Client: What is the target, and where does the binder sit?

Consultant: It is a DUF148 domain-containing protein from Strongyloididae. The site is mostly helical, a hydrophobic patch bordered by charges, and a 67-residue minibinder lays its strands across it. Every structure and change in binding described here is predicted, not measured.

Client: The target sequence is: MFLIYLISFLYLTYGKPLPFSLTPSMSDDLLQSIINYFPKDATSFVESLTPDEMKIVTQIAGEKPLTDMQEDWSEFLLIVRDQSEQLYRKIIREVRKEDEKFNKLSYKGRQFIKKFQEKQKTVFQPHGISIMPMAARMSALELFLDYLDLSELEKENVDAIVDVFRKHLPVPL

The starting binder is: PEYIAIENATPEERALYERIKKAHPEFSAEIRLLDGGKNFVVLAVDEKGIEYAYYEKHGQLYVLVLD

Computed backbone of the complex, before any changes:
Amino acid sequence: MFLIYLISFLYLTYGKPLPFSLTPSMSDDLLQSIINYFPKDATSFVESLTPDEMKIVTQIAGEKPLTDMQEDWSEFLLIVRDQSEQLYRKIIREVRKEDEKFNKLSYKGRQFIKKFQEKQKTVFQPHGISIMPMAARMSALELFLDYLDLSELEKENVDAIVDVFRKHLPVPL
Amino acid sequence: PEYIAIENATPEERALYERIKKAHPEFSAEIRLLDGGKNFVVLAVDEKGIEYAYYEKHGQLYVLVLD
């Protein structure tokens, strides 16, 4: 999961230009919150990279399309380790932190996070948003309705991974 | 996008649709299935073109503005 954000960040920063924002007037709405989401752990990780480490990551991202993440993770990690053991250890440390958060989830929480990740790969990508903006809005609603059905403990554990949905919770009366 | 005509809606889906149309006769509204029919919302558009998603949880009506 962290690696999906990292790779998406690198691809957005150093890869193809992205058509963006179907909803510039949606500053506080649900879809915009999802589109703009970037985890604090990923920000801290990127800030921890030396210029040489950043060059390695950007070079690898520029050489391969990393949008299909499951098949590319092992290859990405092997290439990184071959070029920098220190960068490899930084990445593995972040992966372990993410795995710890994922392991605290209930079954419903894990299914929610997996659904969120799948939509990030497909519908919430900038290209998908520009072609099918209604599908992105409906996908955001699907996730939100699933989030509402989580218990408070499940919501807390999901928020530790993706802190997007809680601010949209309705206040009945 | 999976829209459902009213005559094909379940009683629960129709009830929410009718509640919204009663409260806002001027809105255009439609029933939208989510997650392959596991959930649904009523999407509505007001006279200014602002879009809303209406849903029920625990017998209460809620709205999310889509813009």

Call the best design so far the parent. Is the L34Y, L66Y mutant better, worse or the same for binding?

Consultant: Predicted to be worse. Binder Leu34 rests against target Met138, Leu141 and Glu142, and binder Leu66 also meets Leu141. With both tyrosines, the binder cannot be placed reliably. Crowding is plausible, but neither substitution can be singled out.

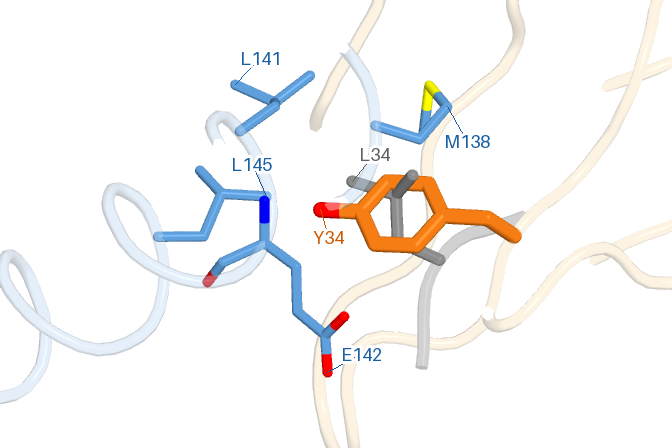
L34Y beside target Met138, Leu141 and Glu142, with the old side chain gray, the new one orange and target residues blue. These views use one predicted model apiece and draw its polar contacts as dashes; the description keeps to bonds found in a majority of the models.

Client: Is L34N with D35H predicted to strengthen or weaken binding?

Consultant: To weaken it greatly, leaving the binding mode uncertain. The binder gives up Leu34's hydrophobic side chain and the charge that pairs its Asp35 with target Lys115. Either loss could matter.

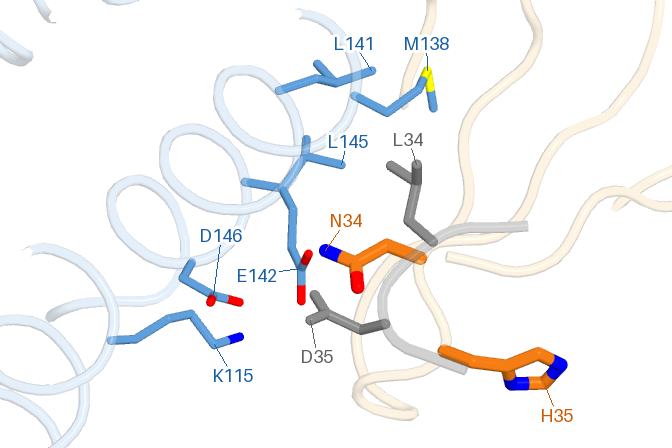
L34N and D35H near target Lys115, Met138, Leu141 and Glu142.

Client: Does D35N tend to improve or spoil binding?

Consultant: Neither, by prediction, so the parent stays. Binder Asp35, in a loop, attracts target Lys115 but lies near the acidic Glu142 and Asp146. Asparagine hydrogen-bonds to all three, so relief from repulsion may offset the lost salt bridge.

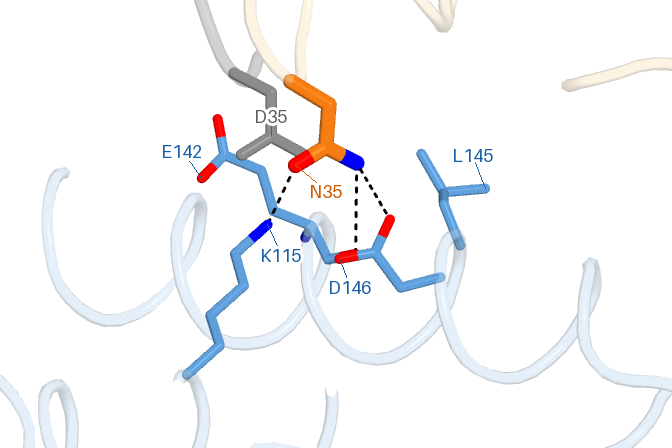
D35N among target Lys115, Glu142 and Asp146.

Client: Is E51L with L66Y a gain or a loss?

Consultant: A predicted gain, and this mutant becomes the parent. Binder position 51, on the third strand, trades a salt bridge with target Arg137 for contact with Met134. On the fourth strand, Tyr66 lies against target Asp28 and Arg137, where leucine met Leu141, and binder Asp67 gains a backbone hydrogen bond to target Ser27. The ring's longer reach may help, though both substitutions arrive together.

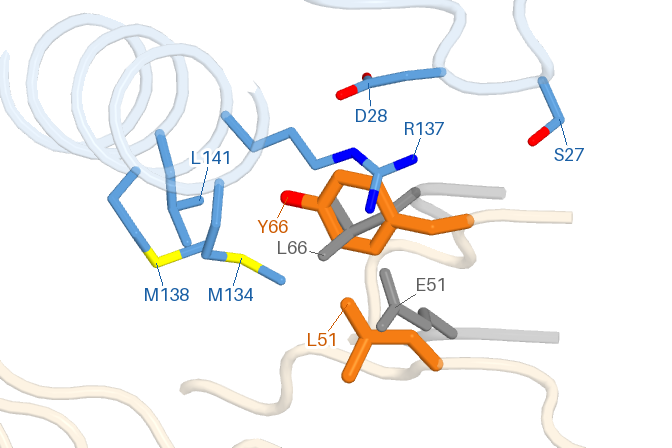
L66Y and E51L with target Ser27, Asp28, Met134 and Arg137.

Client: Is K57A better or worse than this parent?

Consultant: Far worse, as modelled. Binder Lys57, on the third strand, leans on target Leu148 and forms a salt bridge with Asp149. Alanine only grazes Leu148, suggesting that lysine's length and charge suit this edge of the patch.

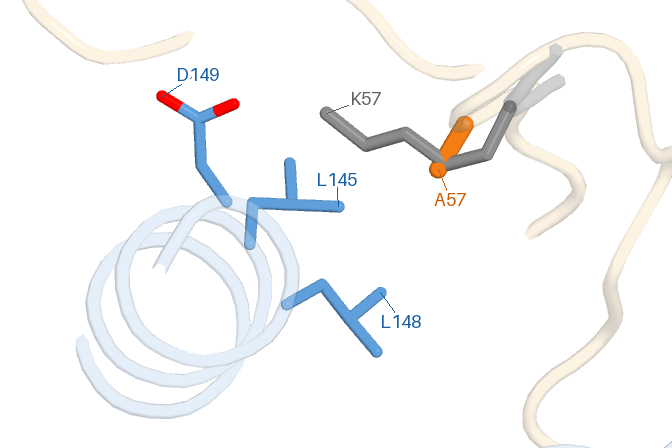
K57A beside target Leu148 and Asp149.

Client: Should V41M strengthen or weaken binding?

Consultant: It is predicted to weaken it sharply. Binder Val41, on the second strand, touches target Leu141. The mutant has no dependable placement, perhaps because the longer methionine lacks room.

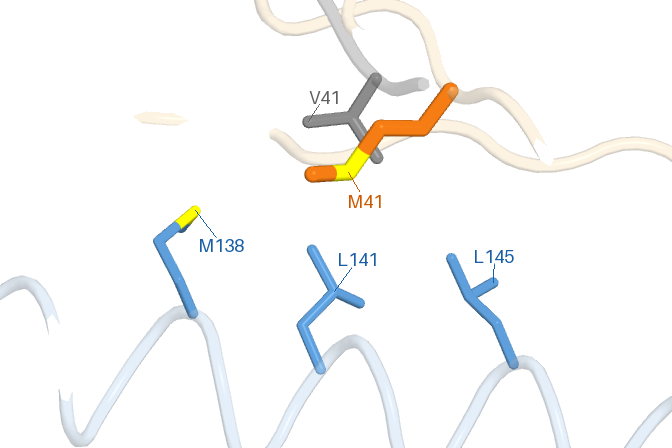
V41M facing target Met138, Leu141 and Leu145.

Client: Does R32I with Y62G improve or spoil binding?

Consultant: It is expected to improve it, and both carry forward. Binder Ile32 only brushes target Met138, where arginine rested, and binder Gly62 gives up tyrosine's contacts with target Pro170, Val171 and Pro172. Neighbouring contacts with target Leu173 go too. Meanwhile binder Pro1, Tyr55 and Lys57 pick up target Met138, Phe144 and Leu145, respectively. The binder may settle better on the helix, but neither substitution can take the credit alone.

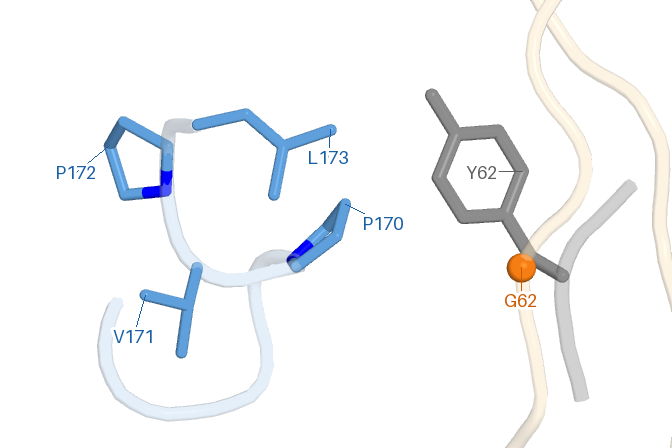
Y62G beside target Pro170, Val171, Pro172 and Leu173.

Client: On this parent, is D35N a gain or a loss?

Consultant: A predicted loss. Binder Asn35 again replaces the salt bridge to target Lys115 with hydrogen bonds, and now binder Lys57 loses some packing against target Asp149. The local contacts do not explain why the same exchange costs more here.

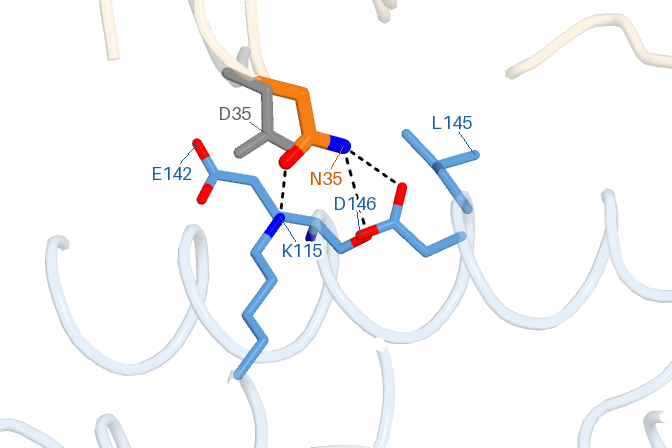
D35N with target Lys115, Glu142 and Asp146.

Client: How does V41I with A44P compare with the parent?

Consultant: It is computed to be far worse, with no clear docking arrangement. Binder Val41 now only skims target Leu145, and binder Ala44 makes no lasting contact. Proline may disrupt the second strand's backbone hydrogen bonding, or isoleucine may be too bulky.

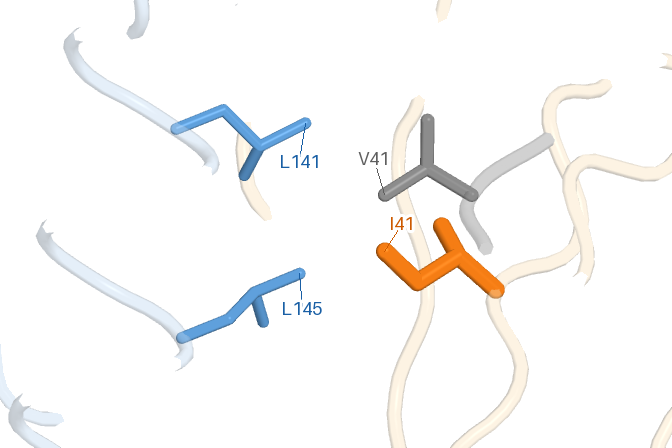
V41I near target Leu141 and Leu145.

Client: Would K38I with D67E strengthen or weaken binding?

Consultant: The prediction is much weaker binding, with no trustworthy geometry. Isoleucine cannot keep binder Lys38's salt bridge to target Asp146. Binder Asp67 holds target Ser27 backbone to backbone, which glutamate could also do, so K38I is the likelier cause, though it is not isolated.

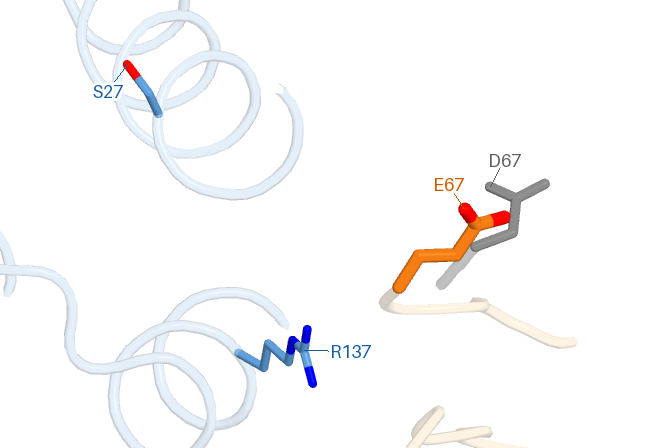
D67E near target Ser27 and Arg137.

Client: Does V41F with K57Q tend to improve or spoil binding?

Consultant: It spoils predicted binding badly, and the complex is unresolved. Glutamine lacks the charge that binder Lys57 offers target Asp149, while phenylalanine may overfill binder position 41. Both readings fit the earlier single substitutions.

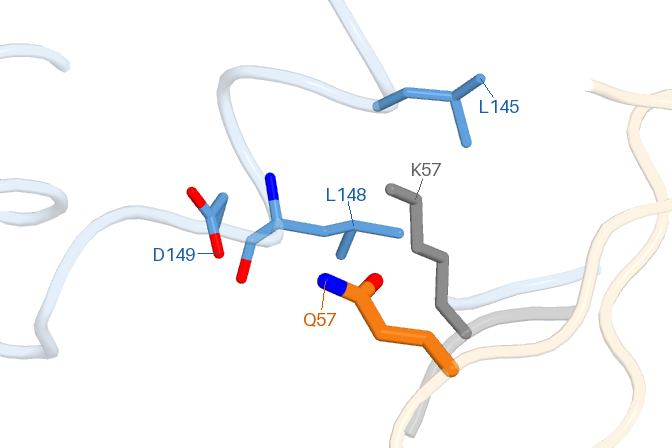
K57Q beside target Leu145, Leu148 and Asp149.

Client: Is L64Y with Y66E a gain or a loss?

Consultant: A large predicted loss. Binder position 64 leaves target Phe144 for Asp29, Leu30 and Leu141, adding hydrogen bonds to the target backbone. Binder Glu66 forms a salt bridge with target Arg137, but loses the ring's contacts with Asp28 and Leu141 and sits near the negative Asp29. The new bonds apparently cannot repay the lost packing and added repulsion.

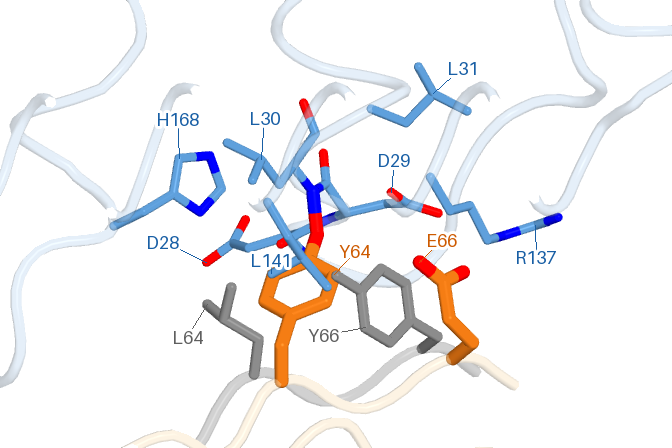
L64Y and Y66E among target Asp28, Asp29, Leu30, Arg137 and Leu141.

Client: Is A53R with H58F better, worse or the same?

Consultant: Far worse in the prediction, which cannot settle where the binder sits. Binder Ala53 faces target Leu141, probably a poor place for a long, charged side chain. Binder His58, in a loop, hydrogen-bonds to the backbone of target Leu148, which a phenylalanine ring cannot do.

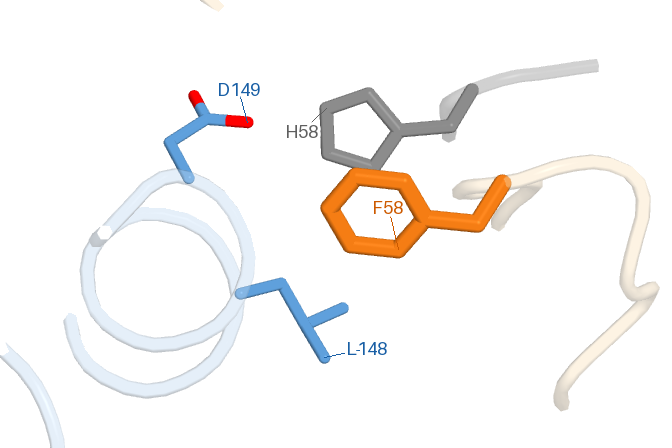
H58F near target Leu148 and Asp149.

Client: Is Y55I predicted to strengthen or weaken binding?

Consultant: To weaken it severely. Binder Tyr55, on the third strand, spans target Phe144, Leu145 and Leu148. No convincing complex emerges with isoleucine, which is probably too short to cover that surface.

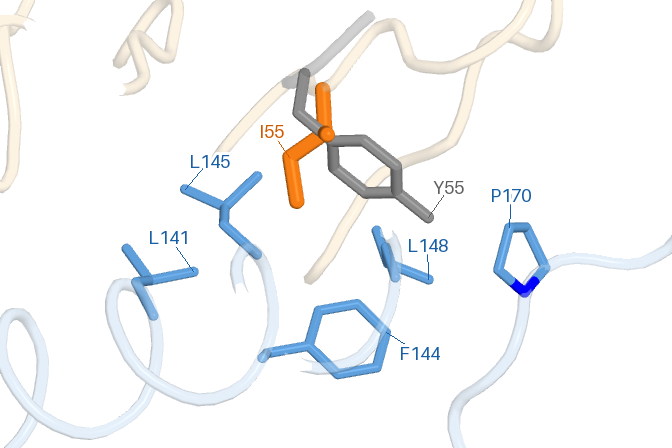
Y55I facing target Phe144, Leu145 and Leu148.

Client: Does L51E improve or spoil binding?

Consultant: It improves predicted binding and is kept. Binder Leu51 makes only glancing contact with target Met134 and Arg137, whereas glutamate restores the salt bridge to Arg137. This suggests that L66Y drove the earlier paired gain, although the parent has changed since.

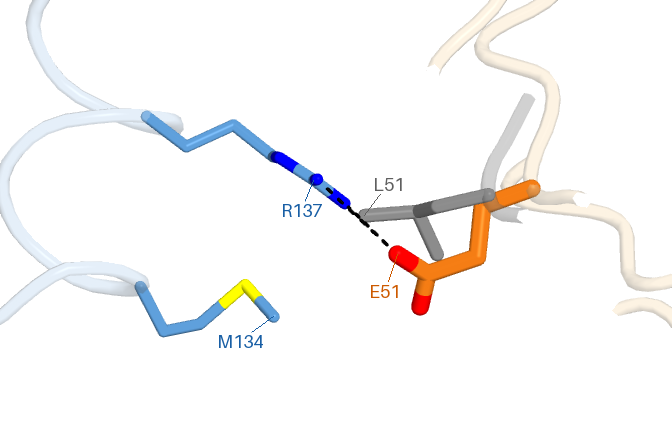
L51E beside target Met134 and Arg137.

Client: Is L34K with Y55I a gain or a loss?

Consultant: A heavy computed loss, without a reliable structure. Lysine puts a charge where binder Leu34 meets target Met138 and Leu141, and the nearby Glu142 seems to offer no rescue. Y55I is already very damaging alone, so lysine's share is unknown.

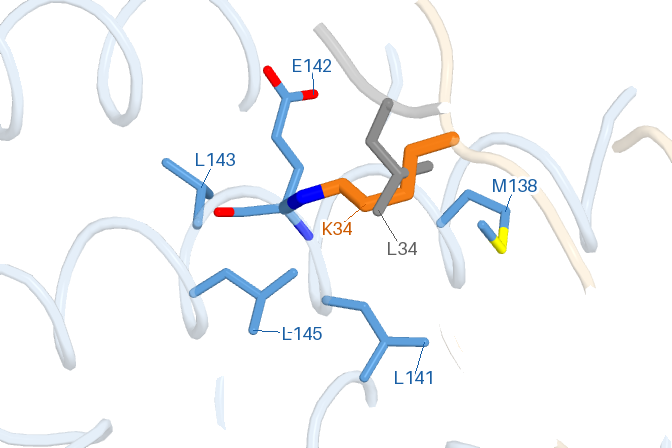
L34K near target Met138, Leu141 and Glu142.

Client: Is Y55L with H58Y better or worse than the parent?

Consultant: Predicted to be far worse, with the binder's position in doubt. Leucine may cover target Phe144, Leu145 and Leu148 less well than binder Tyr55, and replacing binder His58 may break its hydrogen bond to the target backbone.

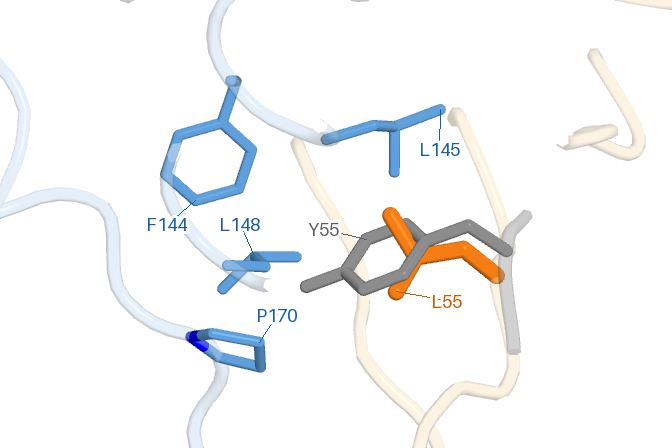
Y55L facing target Phe144, Leu145 and Leu148.

Client: Which design is best overall?

Consultant: The one carrying R32I, Y62G and L66Y, with Glu51 back as it began. It is predicted to bind far better than the start, and its interface is modelled with confidence.

Its sequence is: PEYIAIENATPEERALYERIKKAHPEFSAEIILLDGGKNFVVLAVDEKGIEYAYYEKHGQLGVLVYD

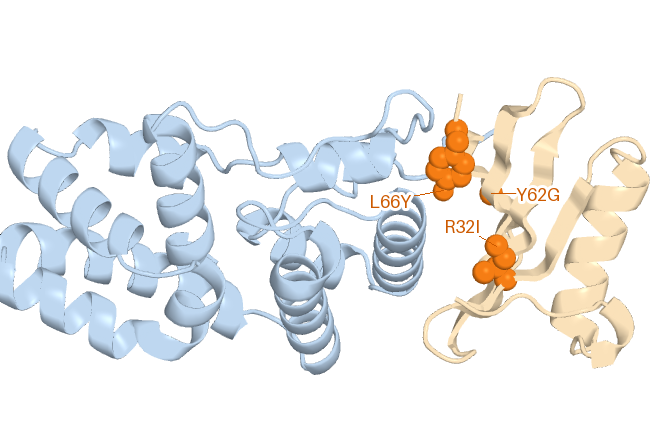
The whole final complex, with the target pale blue, the binder pale orange and side chains that differ from the start as orange spheres.

Client: What does this target want from a binder?

Consultant: The predictions favor a hydrophobic centre: binder Leu34 and a small Ala53 against target Leu141, an aromatic Tyr55 across target Phe144, Leu145 and Leu148, and binder Leu64 on Phe144. Around it they favor complementary charges, pairing binder Glu51 with target Arg137, Lys57 with Asp149 and, less certainly, Lys38 with Asp146 and Asp35 with Lys115. At the edges, the best design has binder Tyr66 against target Asp28 and Arg137, and binder His58 bonded to the target backbone.

They disfavor shortening binder Lys57, making Tyr55 aliphatic or enlarging Val41. Paired substitutions also caution against polar residues at binder position 34, arginine at 53 and proline in the second strand. Contact with the target's C-terminal tail appears dispensable.